The target was a DUF952 domain-containing protein from Streptomyces. Its modelled binding site combined a helix and loop near the N terminus with a stretch running toward the C terminus and a few residues from mid-chain.

Target sequence: MLYHVVALGNWLADAHLPYAPASLAKDGSVHCSPSEEATLAAATRFHGGVTGPLVALLIDETRLDASVKWVAPAPGSPLAQAPGALFPRVLGPVNRDAVVGLMEIVRDEDGRARELVPRN

The binder was a nanobody (VHH), which began as: QVQLVESGGGLVQAGGSLRLSCAASGSDFSIKYMGWYRQAPGKQRELVAAIVGRVLTAYGDFVKGRFTISRGNAKNTVYLQMNSLSVEDTAVYYCAAQILGGNGDAYLYWGQGTQVTVSS

Predicted starting complex, target first:
């Protein structure tokens, strides 16, 4: 299971098309996390300024049309929680039927992501 | 299979209001979200409003507080209250739903659409 943090409005904006966040145009990949702990860390680090609802997409890797590459986080990154930690990168748009779940990212007043809540 | 049935479209004077309804029917499913998209002639389909669960909402930028999405007491029904309508809101409005299912080849189900026409 791969996790991807996104503002709800951005996820839903072009729902008739494969999902193509800005990172895909910038570096050729969709940045994902391997665990809930890593997902909360990524949400805090990179999405603290999001004013609307923030969600984690649950991506079934076996349903993806695009390839996945596993990379180490940058040296000194807050996401490097253990030696040899690897983070998944989806090397193309995410076909929407590969998303099998959605969780709300609950943030405190400081914008820190504290909890993932499944939304049905 | 899931079927989506829209109702409530029609002709309305500028400044007026309409309420759209959408009901999902079929086998018991876990619906992740339901929402409304619109398409005017010669334009791309765009998000109007969506609701995930009962509380997470997203709106298209053009809505500017004029529309409200809500879920009915039955979880498979959504409403769109549209106030302060203008000629620019003239479009076909489509209901959409995302379903988790064993037949999950289709990510997003669409209704047939309901015409909204705003006259000056």

Residues are numbered sequentially along each chain, not by an antibody scheme. Initially, the nanobody's three complementarity-determining regions (CDRs) and nearby framework gathered mainly around target Leu8, Leu12, Ala13, Ala15 and His16. Each trial made substitutions in the incumbent, the best nanobody so far. All structures and effects described here were predicted computationally, and none was checked by experiment.

## Trial 1

Tyr107→Arg replaced a CDR3 ring that rested against target Asp97. The modelled interaction was essentially unchanged. Despite its complementary charge, arginine found no lasting partner, suggesting that the tyrosine contact had contributed little. The substitution was not kept.

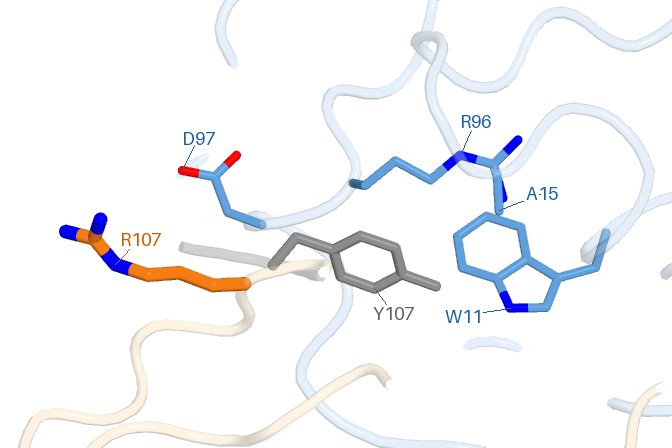
Tyr107→Arg, with the old side chain gray, the new one orange, and target Trp11, Ala15, Arg96 and Asp97 blue. Throughout, dashed lines are the polar contacts of just the one model drawn; the text follows the consensus of the predictions, so the two can differ.

## Trial 2

Ile31→Thr, Val52→Tyr, Gly53→Thr and Gly104→His spanned all three CDRs. Val52 lay against target Leu8, while Ile31 and Gly53 grazed target Asn120, and Gly104 target Arg63. The set was predicted to destabilize the complex. Tyr52 met target Leu102 and Arg119 instead of Leu8, and framework Tyr37 lost its packing against target Ala15, but no single cause could be isolated.

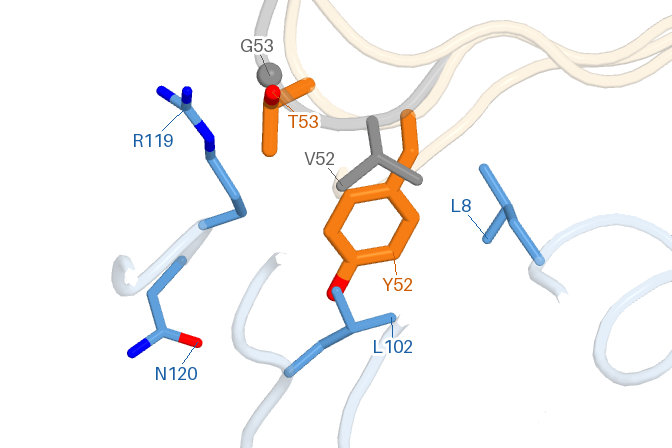
Val52→Tyr and Gly53→Thr beside target Leu8, Leu102, Arg119 and Asn120.

## Trial 3

Leu56→Ile and Thr57→Ile in CDR2 accompanied Tyr107→Glu and Leu108→Lys in CDR3. Leu56 sat against target Leu8, Pro53 and Glu104, and Thr57 brushed the first two; Tyr107 and Leu108 met target Asp97 and Ala15, respectively. The modelled interaction became far weaker. The variant could not be placed reliably, leaving no contacts to interpret.

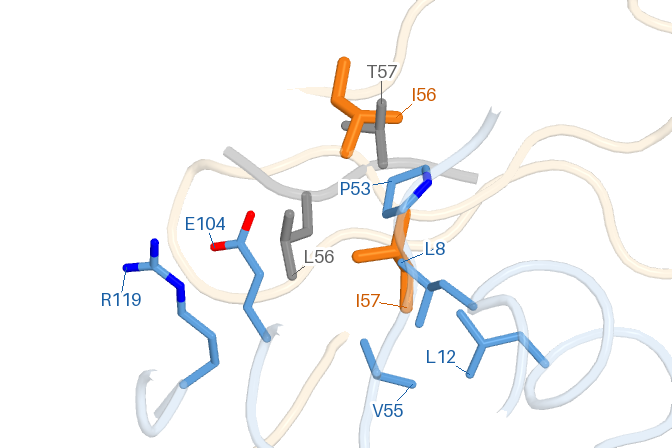
Leu56→Ile and Thr57→Ile overlaid on the incumbent's pose, near target Leu8, Pro53 and Glu104.

## Trial 4

Ala58→Glu changed a CDR2 residue touching target Leu8, and Asp105→Tyr a CDR3 residue without a regular partner. Together they were predicted to destabilize the complex greatly, and no dependable arrangement emerged. Placing a carboxylate against leucine may have been costly, although it was not tested alone.

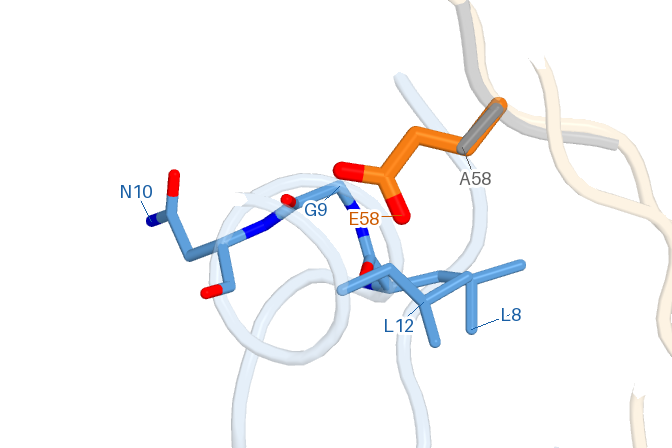
Ala58→Glu overlaid on the incumbent's pose, near target Leu8, Gly9 and Leu12.

## Trial 5

Gly53→Tyr and Thr57→Leu enlarged two CDR2 residues with only glancing contacts, the first to target Asn120 and the second to target Leu8 and Pro53. A much weaker modelled interaction followed, with the nanobody's position uncertain. The loop may have needed glycine's flexibility or threonine's compact, polar side chain.

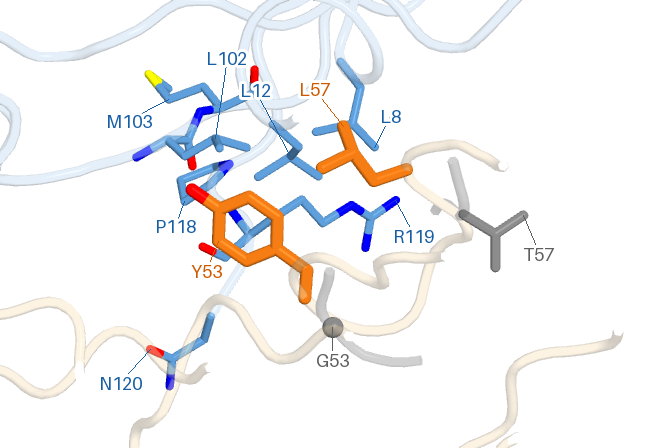
Gly53→Tyr and Thr57→Leu overlaid on the incumbent's pose, near target Leu8, Arg119 and Asn120.

## Trial 6

Ala50→Trp was paired with Thr57→Ile in CDR2, where Ala50 just reached target Leu12 and Thr57 skimmed target Leu8 and Pro53. The prediction was a severely destabilized complex with no well-defined orientation. An indole may not have fitted alanine's space, though the loss of Thr57 offered another explanation.

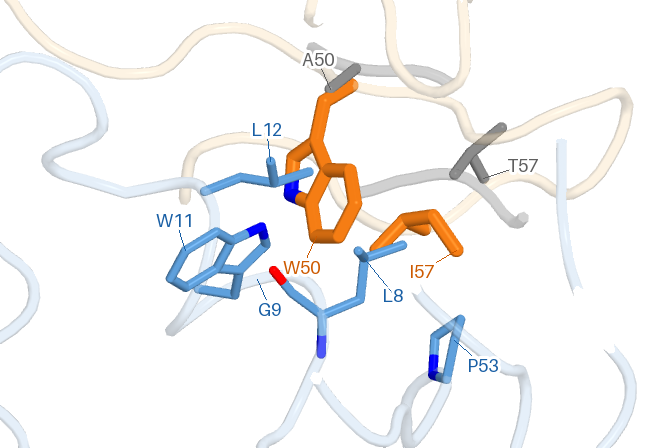
Ala50→Trp and Thr57→Ile overlaid on the incumbent's pose, near target Leu8, Leu12 and Pro53.

## Trial 7

Leu56→Ile alone altered the side chain lying against target Leu8, Pro53 and Glu104. The modelled interaction weakened sharply, and no trustworthy placement was found. Because the two residues are isomers, shape was the likely cause: isoleucine branches closer to the backbone. This substitution could by itself have accounted for trial 3.

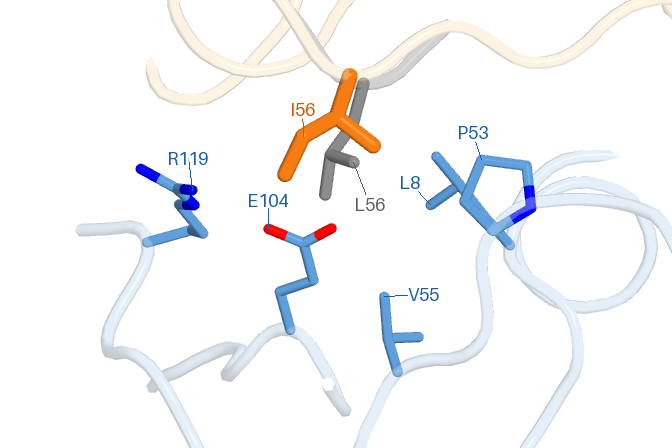
Leu56→Ile beside target Leu8, Pro53 and Glu104.

## Trial 8

Leu56→Val shortened the same neighbour of target Leu8, Pro53 and Glu104, while Gln98→Phe replaced a CDR3 residue lightly touching target Val99. The pair was predicted to destabilize the complex strongly, leaving its geometry unresolved. Valine shares isoleucine's β-branching and perhaps its poor fit, although phenylalanine may also have contributed.

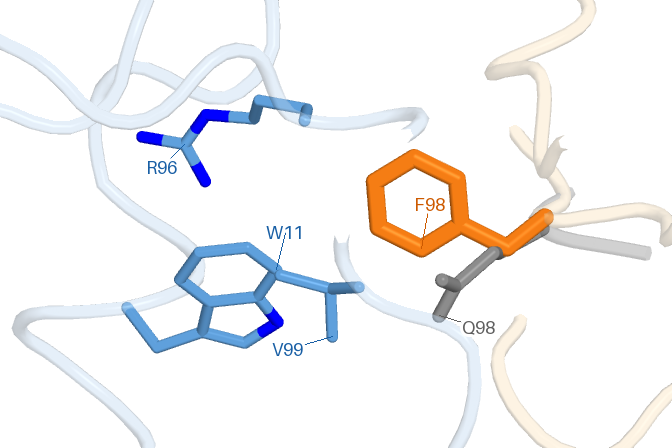
Gln98→Phe overlaid on the incumbent's pose, near target Trp11, Arg96 and Val99.

## Trial 9

Ser30→Val concerned a CDR1 residue with no persistent target contact. Predicted stability stayed about level, so the incumbent stood. Valine likewise found no partner, which probably explained the tolerance; framework Tyr37 lost its packing against target Ala15 at no evident cost.

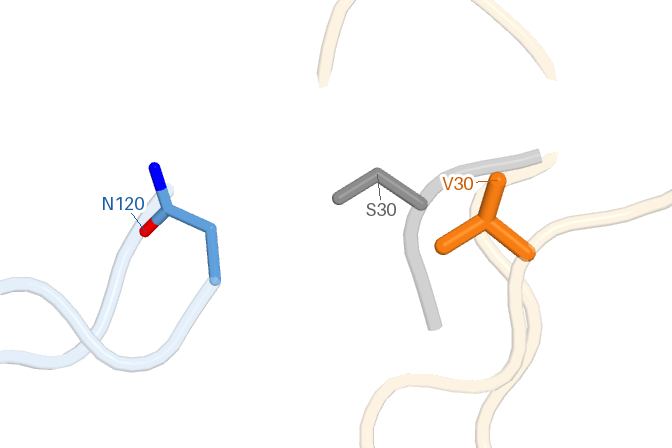
Ser30→Val with target Asn120.

## Trial 10

Asp28→Gly, Ser30→Val, Val52→Met and Tyr107→Pro were made together. The first two positions lacked steady partners, whereas Val52 touched target Leu8 and Tyr107 target Asp97. The modelled interaction grew much weaker, and the variant had no reliable position. Glycine loosens a backbone and proline constrains it, so altered loop conformations were a plausible cause.

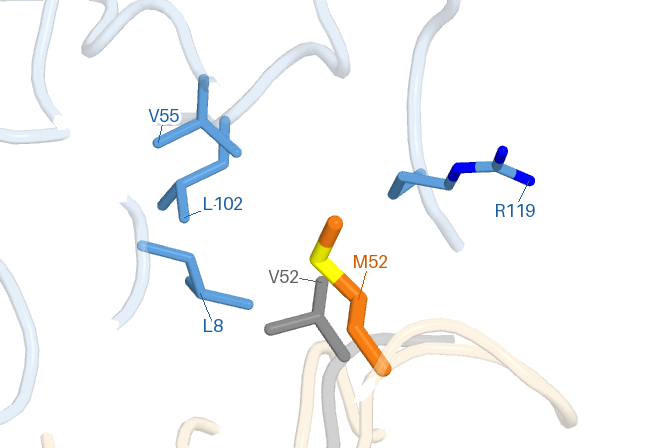
Val52→Met among target Leu8, Val55, Leu102 and Arg119.

## Trial 11

Gly53→Arg and Leu56→Lys put two positive charges into CDR2, where Gly53 grazed target Asn120 and Leu56 contacted target Leu8, Pro53 and Glu104. They were predicted to destabilize the complex heavily, and no clear binding mode remained. Any attraction to target Glu104 apparently failed to offset the loss of leucine and glycine.

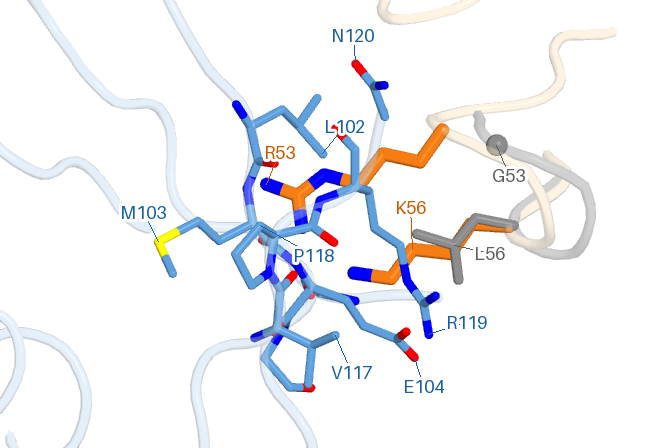
Gly53→Arg and Leu56→Lys overlaid on the incumbent's pose, near target Glu104, Arg119 and Asn120.

## Trial 12

Tyr33→Trp enlarged the CDR1 ring resting on target Leu12. The modelled interaction became stronger, and this variant became the incumbent. Tryptophan retained that contact and reached target Ala15, probably because its broader ring covered more of the nonpolar patch. Nearby, binder Leu108 gained target His16, while Tyr37 gave up its packing against target Ala15.

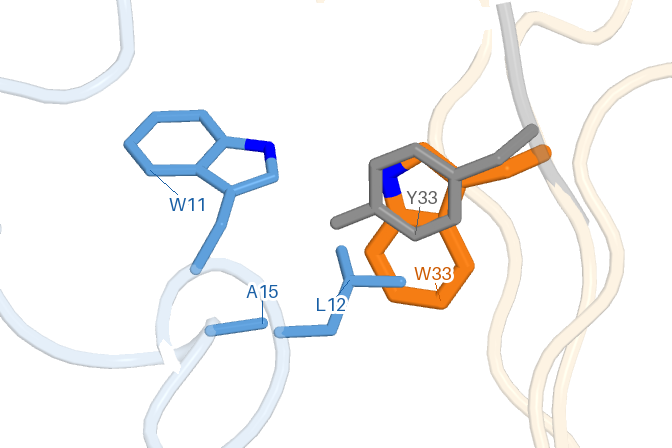
Tyr33→Trp beside target Trp11, Leu12 and Ala15.

## Trial 13

Thr57→Leu and Gly104→Leu affected marginal contacts, those of Thr57 with target Leu8 and Pro53 and of Gly104 with target Arg63. A large destabilization was predicted, without a credible placement. Every variant with leucine or isoleucine at position 57 had fared similarly, hinting at a structural role for threonine, though each carried other substitutions.

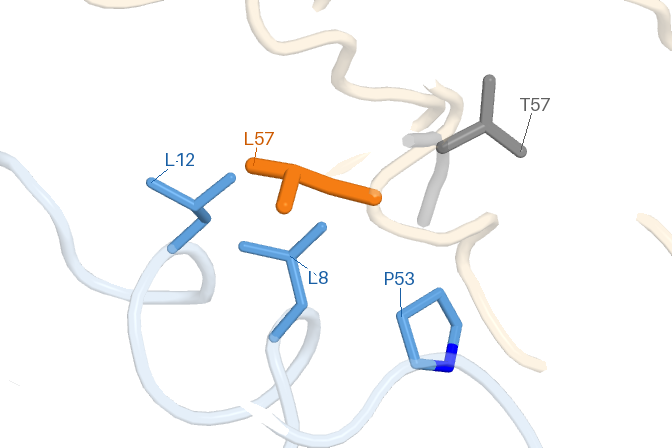
Thr57→Leu overlaid on the incumbent's pose, near target Leu8, Leu12 and Pro53.

## Trial 14

Val55→Tyr and Thr57→Asn changed CDR2, where binder Val55 brushed target Arg119 and Thr57 brushed target Leu8 and Pro53. The modelled interaction got weaker. Asn57 preserved the light contacts, but Tyr55 held none, and a salt bridge between binder Asp105 and target Arg63 disappeared. That loss in CDR3 suggested a cost spreading beyond the altered loop.

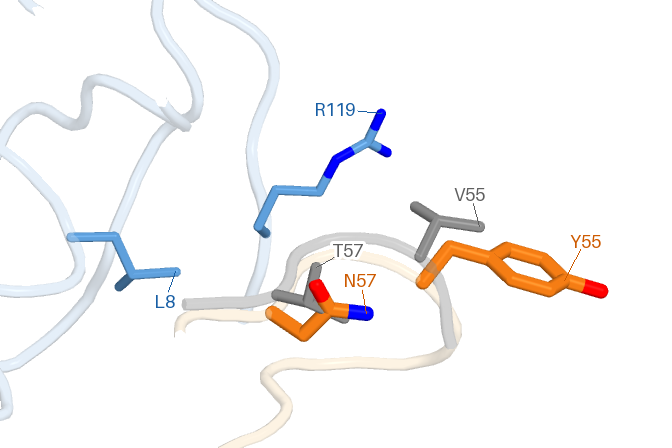
Val55→Tyr and Thr57→Asn with target Leu8 and Arg119.

## Trial 15

Leu56→Ile was made alone in the Trp33 background, where leucine still met target Leu8, Pro53 and Glu104. It was again predicted to destabilize the complex greatly. This time contacts could be read: isoleucine kept target Leu8 and Glu104 but missed Pro53, supporting the inference that leucine's shape and reach mattered.

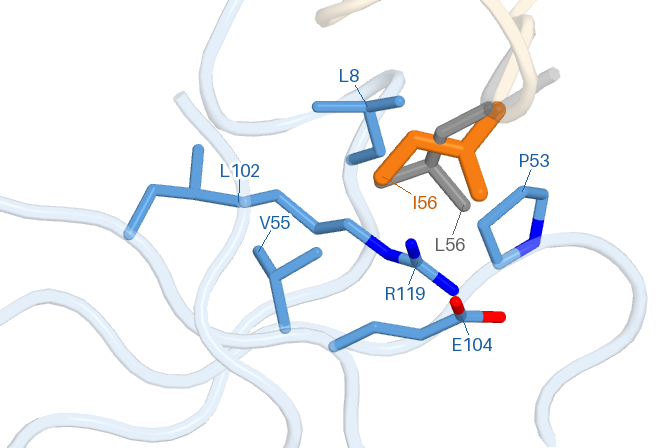
Leu56→Ile among target Leu8, Pro53, Leu102 and Glu104.

## Trial 16

Lys32→Leu in CDR1 and Val55→Thr in CDR2 replaced residues that only skimmed target Val100 and Arg119, respectively. The modelled interaction became far stronger, and both were carried forward.

Leu32 settled against target Val100 and Gly101, while Thr55 had no lasting partner. Binder Trp33 and Val52 gained target Leu102, and Tyr37 regained target Ala15, although Leu56 lost target Leu8 and Leu108 lost target His16. Exchanging a charge for a hydrocarbon beside this nonpolar strand was the likeliest explanation, but the two substitutions were not separated.

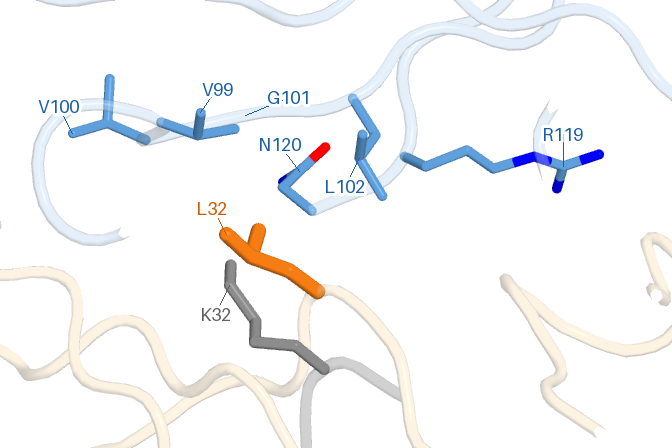
Lys32→Leu beside target Val100, Gly101 and Leu102.

## Trial 17

Gly104→Glu added an acidic side chain to a CDR3 residue that by then made a backbone hydrogen bond with target Arg63. It was predicted to destabilize the complex. The bond persisted without a salt bridge forming, and binder Leu56 and Leu100 gained target Leu8 and Val100, respectively. These contacts did not explain the result; the loop may have favored glycine's conformational freedom.

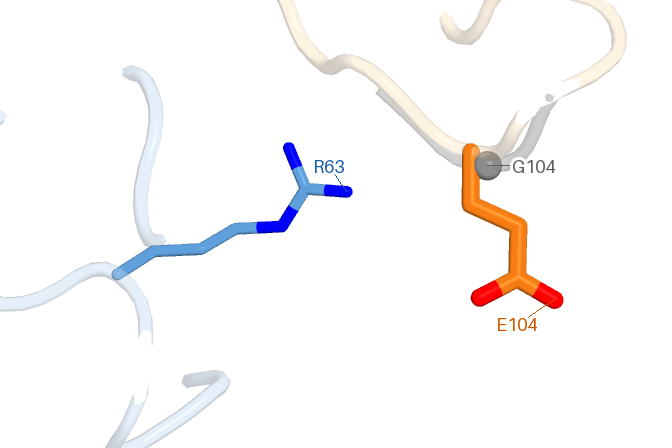
Gly104→Glu with target Arg63.

## Trial 18

Val52→Met accompanied Gln98→His, Asp105→Arg and Ala106→Ser. Val52 touched target Leu8, Leu102 and Arg119. In CDR3, Gln98 hydrogen-bonded to the backbone of target Arg96 and Val99, Asp105 formed a salt bridge with target Arg63, and Ala106 lay against target Asp97 and Val100. The combination was predicted to stabilize the complex, and all four entered the incumbent.

Met52 left target Leu8 and spanned target Val55, Leu102, Met103 and Arg119. His98 preserved both hydrogen bonds, and Ser106 added bonds to the backbone of target Asp97 and Val99. Binder Leu32, Arg45 and Ala50 also gained packing against target Leu102, His16 and Leu12, respectively. Together these gains plausibly outweighed any repulsion from Arg105, which lay against the like-charged target Arg63.

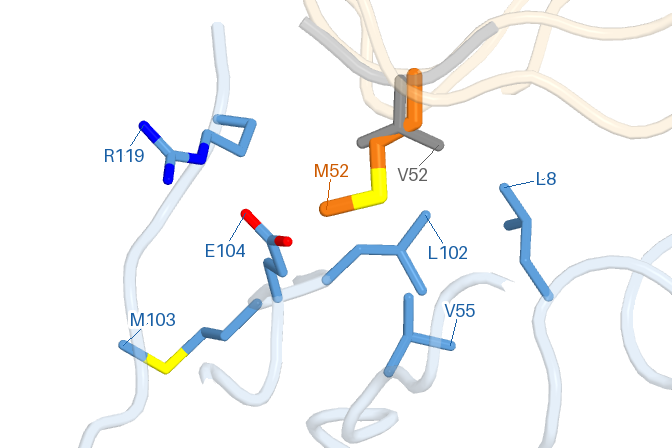
Val52→Met among target Val55, Leu102, Met103 and Arg119.

## Trial 19

Leu32→Phe, Trp33→Leu, Met52→Ile and Leu56→Arg altered CDR1 and CDR2. Leu32 covered target Val100 through Leu102; Trp33, target Leu12, Ala15 and Leu102; Met52, target Val55, Leu102, Met103 and Arg119; and Leu56, target Pro53 and Glu104. The modelled interaction was much weaker.

Phe32 shifted to target Leu102 and Arg119, Leu33 kept only target Leu12, and Ile52 reached only target Leu8. Arg56 formed a salt bridge with target Glu104 but lost Pro53, and framework contacts with target Ala13 and His16 vanished. The ion pair apparently could not repay so much lost packing.

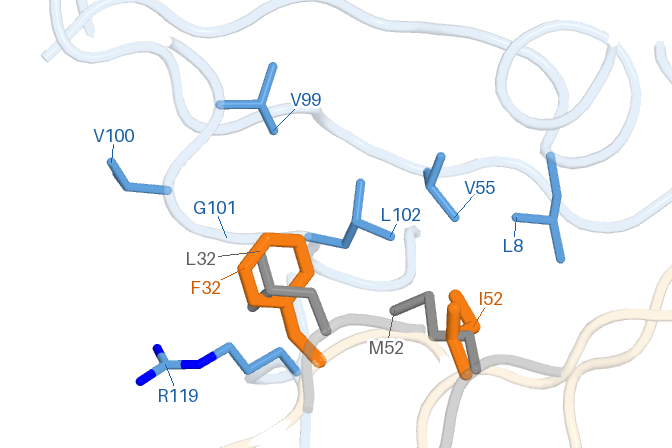
Leu32→Phe and Met52→Ile with target Leu8, Val100, Leu102 and Arg119.

## The resulting design

The best design came from trial 18 and carried Lys32→Leu, Tyr33→Trp, Val52→Met, Val55→Thr, Gln98→His, Asp105→Arg and Ala106→Ser. Its interface was predicted with confidence, and its modelled interaction was far stronger than that of the starting nanobody.

Final sequence: QVQLVESGGGLVQAGGSLRLSCAASGSDFSILWMGWYRQAPGKQRELVAAIMGRTLTAYGDFVKGRFTISRGNAKNTVYLQMNSLSVEDTAVYYCAAHILGGNGRSYLYWGQGTQVTVSS

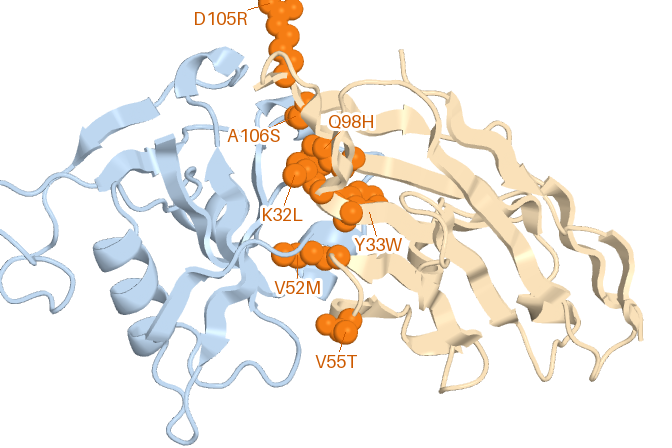
The final complex, with the target pale blue, the binder pale orange and side chains differing from the start as orange spheres.

The predictions favored a hydrophobic surface joining the target's N-terminal helix to its strand around Leu102. This meant a large aromatic at binder position 33 over target Leu12 and Ala15, and leucine at 56 against target Pro53 and Glu104, both supported by single substitutions. Combined substitutions pointed to leucine at 32 and flexible methionine at 52 along the strand, with hydrogen-bonding residues at 98 and 106 facing the target backbone from Arg96 to Val99. Framework Tyr37, Arg45, Leu47 and Trp110, with Ala50, Ala58 and Leu108, covered the helix and adjoining loop.

The predictions disfavored isoleucine at binder position 56 and glutamate at 104. Less certainly, because the changes came in groups, they argued against valine or positive charge at 56, replacing Thr57, and enlarging Ala50, Gly53 or Ala58. Overall, they favored closely fitted nonpolar side chains and hydrogen bonds to the target's backbone over added complementary charges.